Side-chain swaps in an antibody against a minor tail protein

The target is a minor tail protein, possibly a single domain of it, with this sequence: MGDAMKPTIGRIVHYHSHGTPNGEYPQAPHAAIITAVYPAGIVGLPNNGVVYVGLCILHPTGWFFNQMVPYSDEPVPGSWSWPPHVEDDNPVR

Its binding site combines strands bearing aromatic and other nonpolar side chains with loops that offer prolines and exposed backbone.

The binder is an antibody variable fragment, which starts as: VH: EVQLVQSGAELKKPGESLKISCKASGYSFTSYYIVWVRQMPGEGLEWMGSILPGLSLSRYSLSFEGRVTFSVDKSTTTAYLQWSSLKVSDSAIYYCAREYVDPIYDQWLDPWGQGTLVTVSS VL: DIVMTQSPSSLSASVGDRVTITCRASQSVGNYFNWYQQKPGKAPKVLIYAVSNLQSGIPSRFSGSGSGSHFTLTISSLQPEDFATYYCQEIGYFNIVTFGQGTKVEIK

Folding the sequences together gives this model.
């Protein structure tokens, strides 16, 4: 992959949830829609090269908004990542 | 049991450096922000900023950016608050707290550390 | 920046009184609104989260309500152990944390 993919409003990404302490809901990726992209240098944002976005996070039971979600390649709870690329000639399930 | 245990009280002089600690136990340290809060004598609570230990990613309030540094040690599940050069006006109690996030994304500070009293006087 | 203003700054009341503390945001708050109790010499603890949800272990005499820019904490029957300072707190649009200035409750 050449340059890193640019996040844009409307892109579908993964949000990594925290889960519940009792395990009713596990830590897991959820589909999310980018609702805002925060440029570097906004007052109160770190100037550390990490991309922050606002998200609409989709659950079977509803949708929820979270702001200032940092990017991560790893599934750290509270972060977003690009969905993995999957080629599928024969969709299963 | 989820706990945050802070280092003991400090008596310092202006210009000295200081690093205080907040040891976390009983939960996944890397998964939740640690928030730092200042309480000046006789005054209210003031958010200094937050760090996400899993990414070592710090965010500072405008009042504190450039004045303090947050860091973590994942191997000891400990968060740190650090000054390079203390001022008398830094005399306060400093709390750490976990920013808990529930499944529907409500957020609040729970638990809190017991606080570290920092006294800076000449 | 959002400024959270509590009223009153302090009050004295008798055991059994109904106490109401208000918190006004300078703009409509976006995400999350919470109430904390701090007793002298101790760390704060959460009483109410997400406007009206009572934290586990907190007595039912505490309740929260409100929306937009106006919120209230009510103690239906003040007890001696409720002598403390109370703080409202919100997390705003950029996840900036803001506390009210506090309300000190004293028992007569």
């Amino acid at each position: 992959m050449g340059d890193a993919m640019k996040p844009t409003i409307g892109r579908i990404v993964h949000y990594h949830s925290h889960g519940t302490p009792n395990g009713e809901y596990p830590q897991a990726p959820h589909a999310a829609i980018i609702t805002a992209v925060y440029p570097a240098g906004i007052v109160g944002l770190p100037n550390n090269g990490v991309v922050y976005v606002g998200l609409c996070i989709l659950h079977p039971t509803g949708w929820f908004f979270n702001q200032m979600v940092p990017y991560s390649d790893e599934p750290v709870p509270g972060s977003w990542s690009w969905p993995p690329h999957v080629e599928d000639d024969n969709p299963v399930r | 049991e989820v706990q945050l245990v802070q280092s003991g009280a400090e008596l310092k002089k202006p210009g000295e450096s200081l690093k205080i600690s907040c040891k976390a136990s009983g939960y996944s340290f890397t998964s939740y922000y640690i928030v730092w809060v200042r309480q000046m004598p006789g005054e209210g609570l003031e958010w200094m900023g937050s760090i996400l230990p899993g990414l070592s990613l710090s965010r500072y309030s405008l009042s504190f950016e450039g004045r303090v540094t947050f860091s973590v040690d994942k191997s000891t599940t400990t968060a740190y608050l650090q000054w390079s050069s203390l001022k008398v006006s830094d005399s306060a109690i400093y709390y750490c707290a976990r920013e808990y996030v529930d499944p529907i994304y409500d957020q609040w500070l729970d638990p809190w550390g017991q606080g570290t009293l920092v006294t800076v006087s000449s | 920046d959002i400024v959270m203003t509590q009223s009153p700054s302090s009050l004295s009341a008798s055991v059994g009184d109904r106490v109401t503390i208000t918190c006004r945001a300078s703009q409509s708050v976006g995400n999350y609104f919470n109430w904390y109790q701090q007793k002298p010499g101790k760390a704060p603890k959460v009483l109410i989260y997400a406007v009206s949800n009572l934290q586990s272990g907190i007595p039912s005499r505490f309740s929260g309500s409100g929306s937009g820019s106006h919120f209230t904490l009510t103690i239906s029957s003040l007890q001696p152990e409720d002598f403390a300072t109370y703080y409202c707190q919100e997390i705003g649009y950029f996840n900036i944390v803001t506390f009210g200035q506090g309300t000190k409750v004293e028992i007569k």

Residues are numbered sequentially along each chain, without a standard antibody numbering scheme. All structures and binding effects here are computed estimates that no experiment has checked.

At the start, the first heavy-chain binding loop, CDR-H1, meets target His18 and Pro77, while CDR-H2 covers the area around target Pro70. CDR-H3 reaches target His59 and Phe64, and the light-chain loop CDR-L3 lies against target Tyr38, Gln67 and Met68. Each variant is made from and compared with the working design, meaning the best one so far.

1. What does heavy-chain p.Tyr105Phe do in CDR-H3? Prediction: the variant is expected to bind worse. The tyrosine rests against target Tyr15, Ile57, His59 and Phe64 and forms a hydrogen bond with His59. Phenylalanine, which lacks only the hydroxyl, merely grazes that histidine, and heavy-chain Leu62 also loses touch with target Val43. The hydroxyl may help seat the ring among its neighbors. The starting sequence remains the working design.

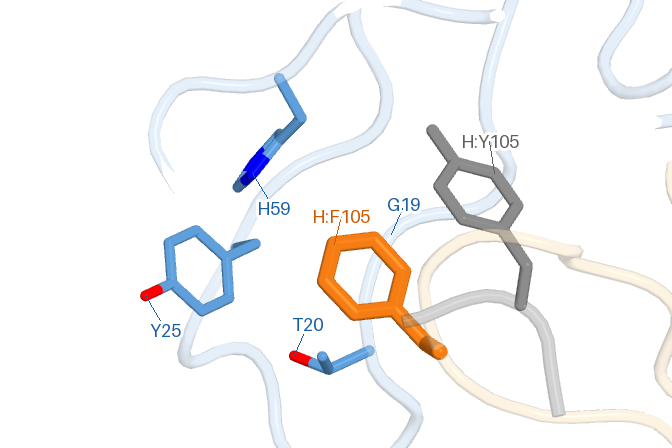
Heavy-chain p.Tyr105Phe near target Gly19, Thr20, Tyr25 and His59, with the old binder laid onto the new pose, the old side chain gray, the new one orange and target residues blue. In every panel, a dashed line is a polar contact in that particular model; only those that persist from model to model count as bonds in the text.

2. How does heavy-chain p.Ser31Tyr/p.Asp102Glu fare? Prediction: modelled affinity rises. In CDR-H1, Tyr31 keeps the serine's backbone hydrogen bond to target His18 and its contact with Pro77, while the larger side chain also reaches target Gln27. In CDR-H3, Glu102 brushes target Thr20, where aspartate has no lasting contact. Heavy-chain Tyr32 gains a hydrogen bond to the backbone of target Gly19, and heavy-chain Tyr33 meets target His18. In exchange, heavy-chain Leu57 and Pro103 leave target Tyr52 and Thr20 respectively, and heavy-chain Tyr105 loses its hydrogen bond to target His59. A fuller fit along CDR-H1 may outweigh those losses, though neither swap can be credited alone. Both enter the working design.

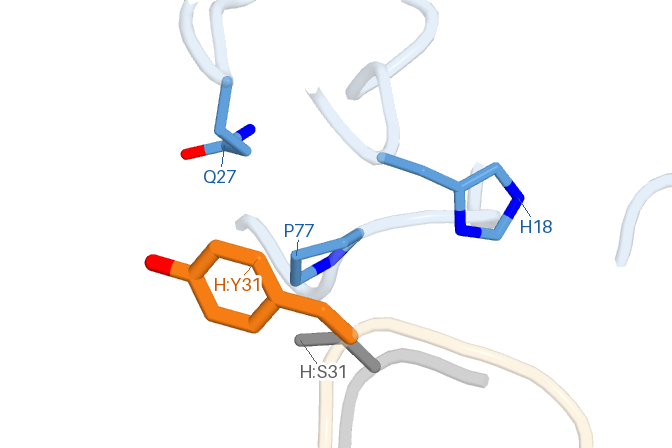
Heavy-chain p.Ser31Tyr with target His18, Gln27 and Pro77.

3. What follows from heavy-chain p.Val101Ser in CDR-H3? Prediction: this variant is computed to bind better. Valine sits against target His18, whereas the smaller serine hardly reaches it, so the contacts do not explain the gain. A small polar residue might suit the loop's shape or its exposure to water better than a branched nonpolar one. Ser101 is carried forward.

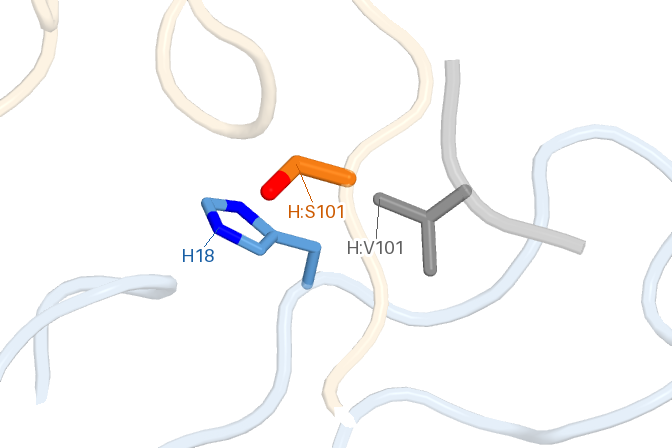
Heavy-chain p.Val101Ser beside target His18.

4. What happens with heavy-chain p.Leu57Ile in CDR-H2? Prediction: expected affinity is about the same. Both isomers touch target Val50, but moving the branch trades target Pro70 for Tyr52. Elsewhere, heavy-chain Glu102 gains a hydrogen bond to the backbone of target Gly19, and light-chain Tyr93 leaves target Gln67. These exchanges appear to balance, and the working design keeps Leu57.

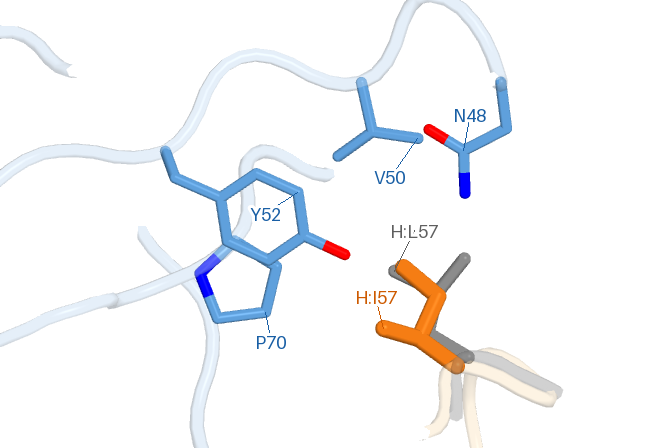
Heavy-chain p.Leu57Ile among target Asn48, Val50, Tyr52 and Pro70.

5. How does the interface respond to heavy-chain p.Tyr100Phe in CDR-H3? Prediction: the swap is tolerated, with little change in computed affinity. Either ring lies against target Thr20 and Pro21, and heavy-chain Glu102 again picks up a hydrogen bond to the backbone of target Gly19. Here the ring seems to do the work, unlike at heavy-chain position 105, where the same swap has a cost. Tyr100 stays.

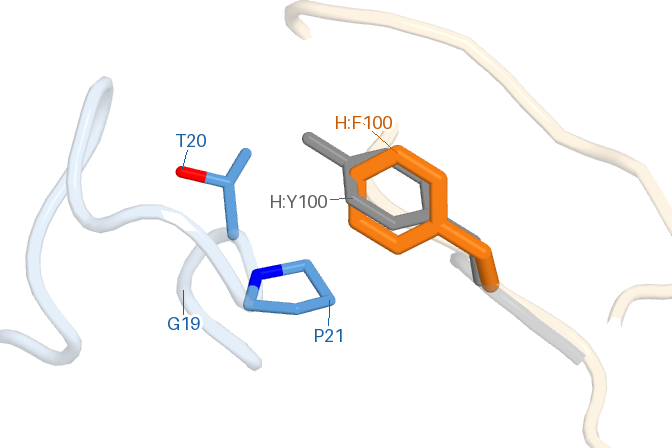
Heavy-chain p.Tyr100Phe alongside target Gly19, Thr20 and Pro21.

6. What comes of heavy-chain p.Ser101Val/light-chain p.Asn95Arg? Prediction: modelled affinity falls sharply. Valine regains its contact with target His18. In CDR-L3, Asn95 forms a hydrogen bond with the backbone of target Gln67; arginine instead bonds to target Asn66 and lies along Gln67 and Met68. Meanwhile, heavy-chain Tyr33, Arg98 and Tyr100 lose their respective contacts with target His18, Pro21 and Thr20. Restoring valine undoes an earlier gain, and the long arginine may also shift the antibody, but its own share is uncertain. Neither swap is kept.

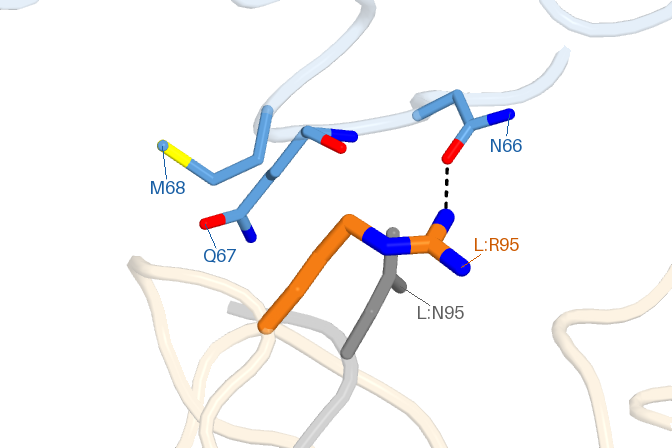
Light-chain p.Asn95Arg with target Asn66, Gln67 and Met68.

7. What is the effect of heavy-chain p.Pro103Gly in CDR-H3? Prediction: the variant is expected to bind far worse. In the working design, proline nestles against target Tyr15 and Ile57. The glycine variant cannot be placed reliably on the target, so its contacts are unknown. Proline supplies both a nonpolar surface and a constrained backbone, and losing them probably leaves the loop looser and less well fitted. Pro103 is retained.

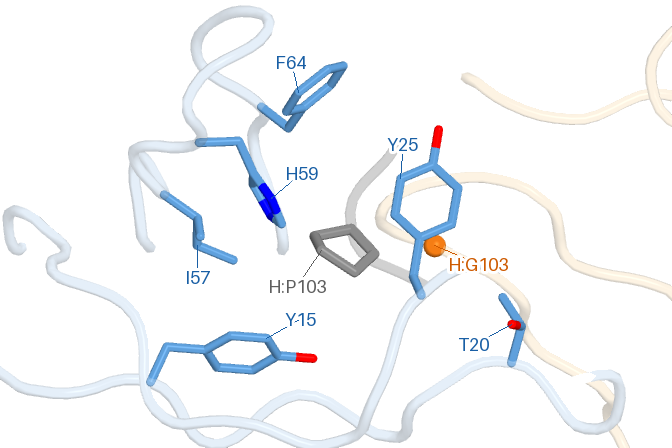
Heavy-chain p.Pro103Gly laid onto the earlier design's pose, near target Tyr15, Ile57, His59 and Phe64.

8. Where does heavy-chain p.Leu52Ile/light-chain p.Tyr93Glu lead? Prediction: computed affinity decreases greatly. In CDR-H2, Leu52 contacts target Gly78, while isoleucine contacts target Pro70 instead. In CDR-L3, Tyr93 leans on target Gln67, which glutamate scarcely meets. Hydrogen bonds appear between heavy-chain Tyr33 and the backbone of target Gly78, and between the light-chain Phe94 backbone and target Gln67, but heavy-chain Arg98 leaves target Pro21. Replacing an aromatic surface with a charge could be costly, as could the altered branching; the pair does not separate these causes. The working design is unchanged.

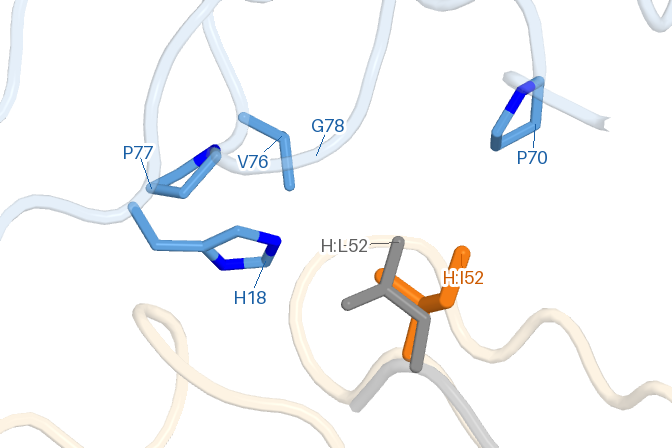
Heavy-chain p.Leu52Ile near target His18, Pro70, Val76, Pro77 and Gly78.

9. How does heavy-chain p.Leu55Tyr play out in CDR-H2? Prediction: the swap is severely damaging to modelled binding. Leucine fits against target Pro70, Ser72 and Val76, whereas the tyrosine variant yields no trustworthy arrangement of the complex. A plausible reading is that this patch suits a compact aliphatic group and cannot accommodate a long, rigid ring with a polar tip. Leu55 remains.

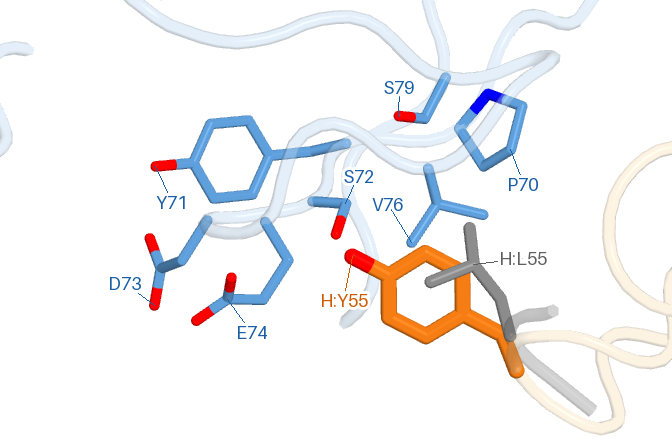
Heavy-chain p.Leu55Tyr superimposed on the earlier design's pose, with target Pro70, Ser72, Val76 and their neighbors.

10. What about heavy-chain p.Gly54Thr, next door in CDR-H2? Prediction: expected affinity falls steeply. Glycine only skims target Val76, while threonine makes fuller contact with it, and heavy-chain Ile104 newly touches target His30. Added contacts do not account for such a loss. Glycine can adopt backbone angles that are difficult for a branched residue, so the swap may strain the loop. Gly54 is kept.

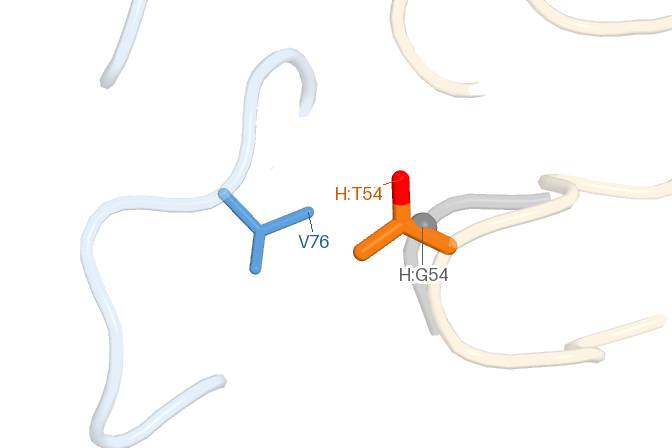
Heavy-chain p.Gly54Thr beside target Val76.

11. What does light-chain p.Tyr32Thr do in CDR-L1? Prediction: the variant is computed to bind much worse. The tyrosine makes only glancing contact with target Phe65, yet with threonine no dependable binding position emerges. So light a contact explains little. The ring may support neighboring antibody loops in a way that a short side chain cannot. Light-chain Tyr32 stays.

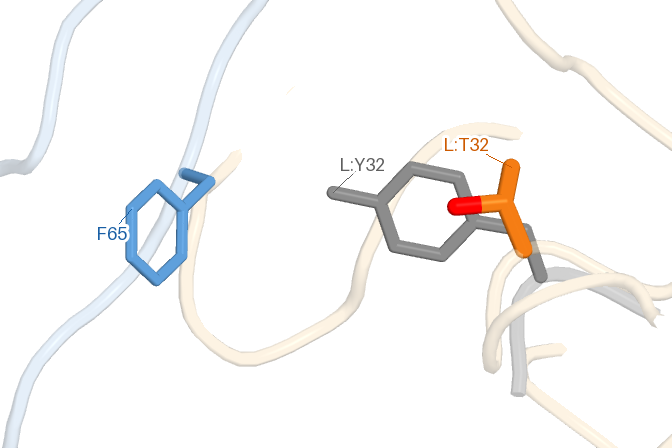
Light-chain p.Tyr32Thr with target Phe65.

12. And heavy-chain p.Tyr32Glu, in CDR-H1? Prediction: modelled affinity decreases sharply. This tyrosine spans target His18, Gly19 and Pro21 and forms a hydrogen bond with the Gly19 backbone. With glutamate, the placement of the antibody becomes uncertain. A carboxylate offers neither a broad flat face nor a hydrogen-bond donor, and is costly to remove from water, which probably makes it a poor match for this target loop. The swap is dropped.

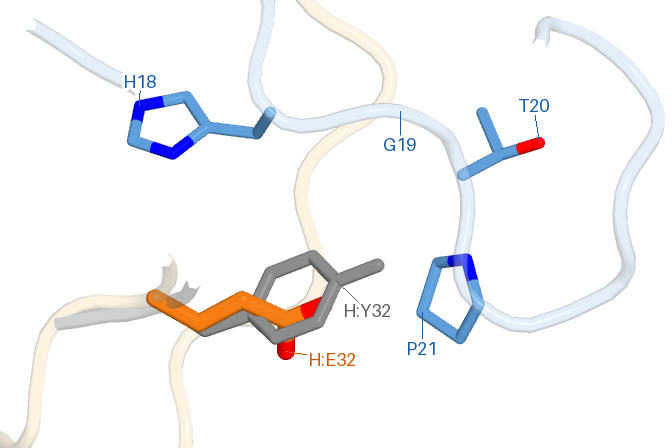
Heavy-chain p.Tyr32Glu laid onto the earlier design's pose, beside target His18, Gly19, Thr20 and Pro21.

13. How does light-chain p.Phe94Met fare in CDR-L3? Prediction: it is tolerated, leaving expected affinity roughly level. Like phenylalanine, methionine contacts target Tyr38 and Met68. Its backbone adds a hydrogen bond to target Gln67, and light-chain Asn95 also settles against that glutamine. The patch apparently accepts a nonpolar side chain without a ring. With no clear gain, the working design retains Phe94.

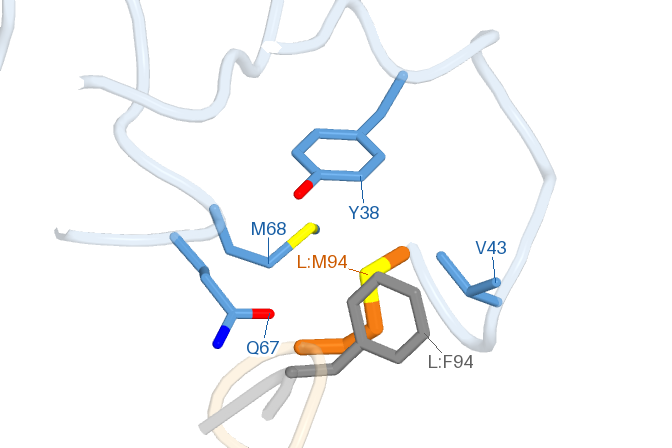
Light-chain p.Phe94Met among target Tyr38, Val43, Gln67 and Met68.

14. What happens with light-chain p.Phe94Leu at the same position? Prediction: computed affinity increases. Leucine preserves the contacts with target Tyr38 and Met68 and adds a backbone hydrogen bond to target Gln67. Light-chain Asn95 comes to rest against that glutamine as light-chain Tyr93 leaves it. Methionine makes the same hydrogen bond without benefit, so the bond alone is an unlikely explanation. Leucine, smaller than phenylalanine and less flexible than methionine, may simply fit better. Leu94 joins the working design.

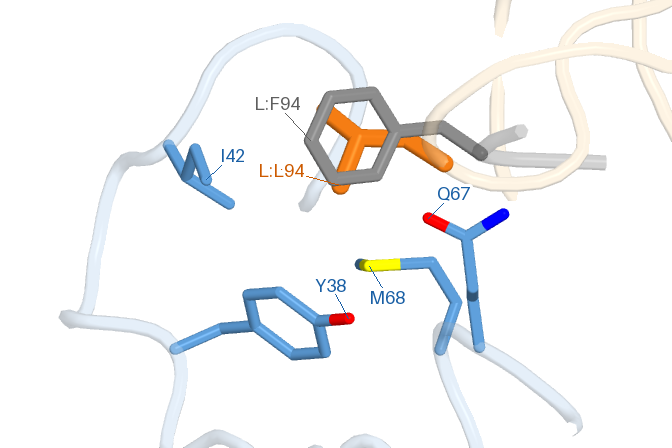
Light-chain p.Phe94Leu among target Tyr38, Ile42, Gln67 and Met68.

15. What results from heavy-chain p.Ile104Phe/p.Asp106Gly in CDR-H3? Prediction: the variant is expected to bind far worse. Isoleucine contacts target His59 and Phe64; phenylalanine keeps both and extends to target Thr20 and Tyr25. Neither aspartate nor glycine at heavy-chain position 106 holds a steady contact with the target, so the contacts leave the loss unexplained. The ring might crowd the site, or glycine might loosen the loop, and neither swap can be blamed separately. Both are set aside.

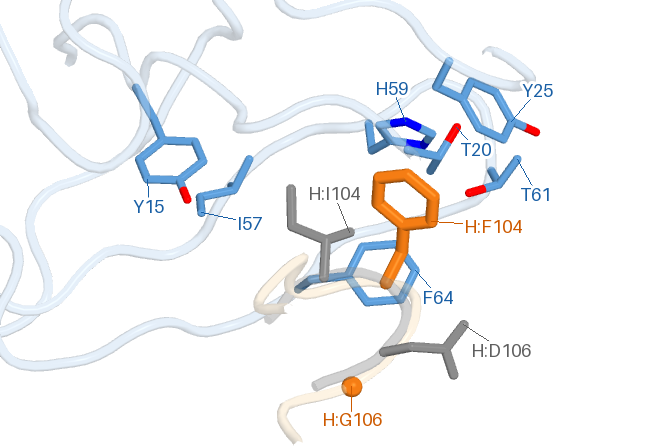
Heavy-chain p.Ile104Phe/p.Asp106Gly with target Thr20, Tyr25, His59, Phe64 and nearby residues.

The best design overall is variant 14, which combines heavy-chain p.Ser31Tyr/p.Val101Ser/p.Asp102Glu with light-chain p.Phe94Leu. It is predicted to bind far better than the starting antibody, with moderate confidence in the modelled interface.

Its sequence is: VH: EVQLVQSGAELKKPGESLKISCKASGYSFTYYYIVWVRQMPGEGLEWMGSILPGLSLSRYSLSFEGRVTFSVDKSTTTAYLQWSSLKVSDSAIYYCAREYSEPIYDQWLDPWGQGTLVTVSS VL: DIVMTQSPSSLSASVGDRVTITCRASQSVGNYFNWYQQKPGKAPKVLIYAVSNLQSGIPSRFSGSGSGSHFTLTISSLQPEDFATYYCQEIGYLNIVTFGQGTKVEIK

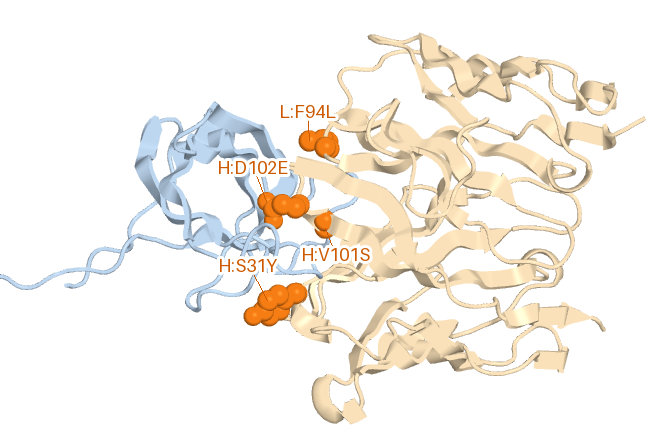
The whole final complex, with the target pale blue, the binder pale orange and side chains that differ from the start as orange spheres.

What, then, does this target want from a binder? Along the target loop from His18 to Pro21, the predictions favor aromatic surfaces and hydrogen bonds to exposed backbone. Heavy-chain Tyr31, Tyr32, Tyr33 and Tyr100 supply the rings on and around this loop, with phenylalanine acceptable at position 100. In the final model, heavy-chain Tyr32 and Glu102 bond to the loop's backbone, and heavy-chain Arg98 rests on target Pro21. At heavy-chain position 101, small polar serine is preferred to valine.

Across the strands, the predictions favor nonpolar side chains of moderate size: heavy-chain Leu55 by target Pro70, leucine or isoleucine at heavy-chain position 57 by target Val50, and light-chain Leu94 against target Tyr38 and Met68. Heavy-chain Ile104 covers target His59 and Phe64. Polar partners complete the fit, with heavy-chain Tyr105 again bonding to target His59 in the final model, and light-chain Asn95 bonding to target Asn66 and the Gln67 backbone.

The predictions argue against tyrosine at heavy-chain position 55, glutamate at heavy-chain position 32 and removal of the heavy-chain Tyr105 hydroxyl. They also favor keeping heavy-chain Gly54, heavy-chain Pro103 and light-chain Tyr32, which may maintain loop shapes that matter more to this target than additional contact does.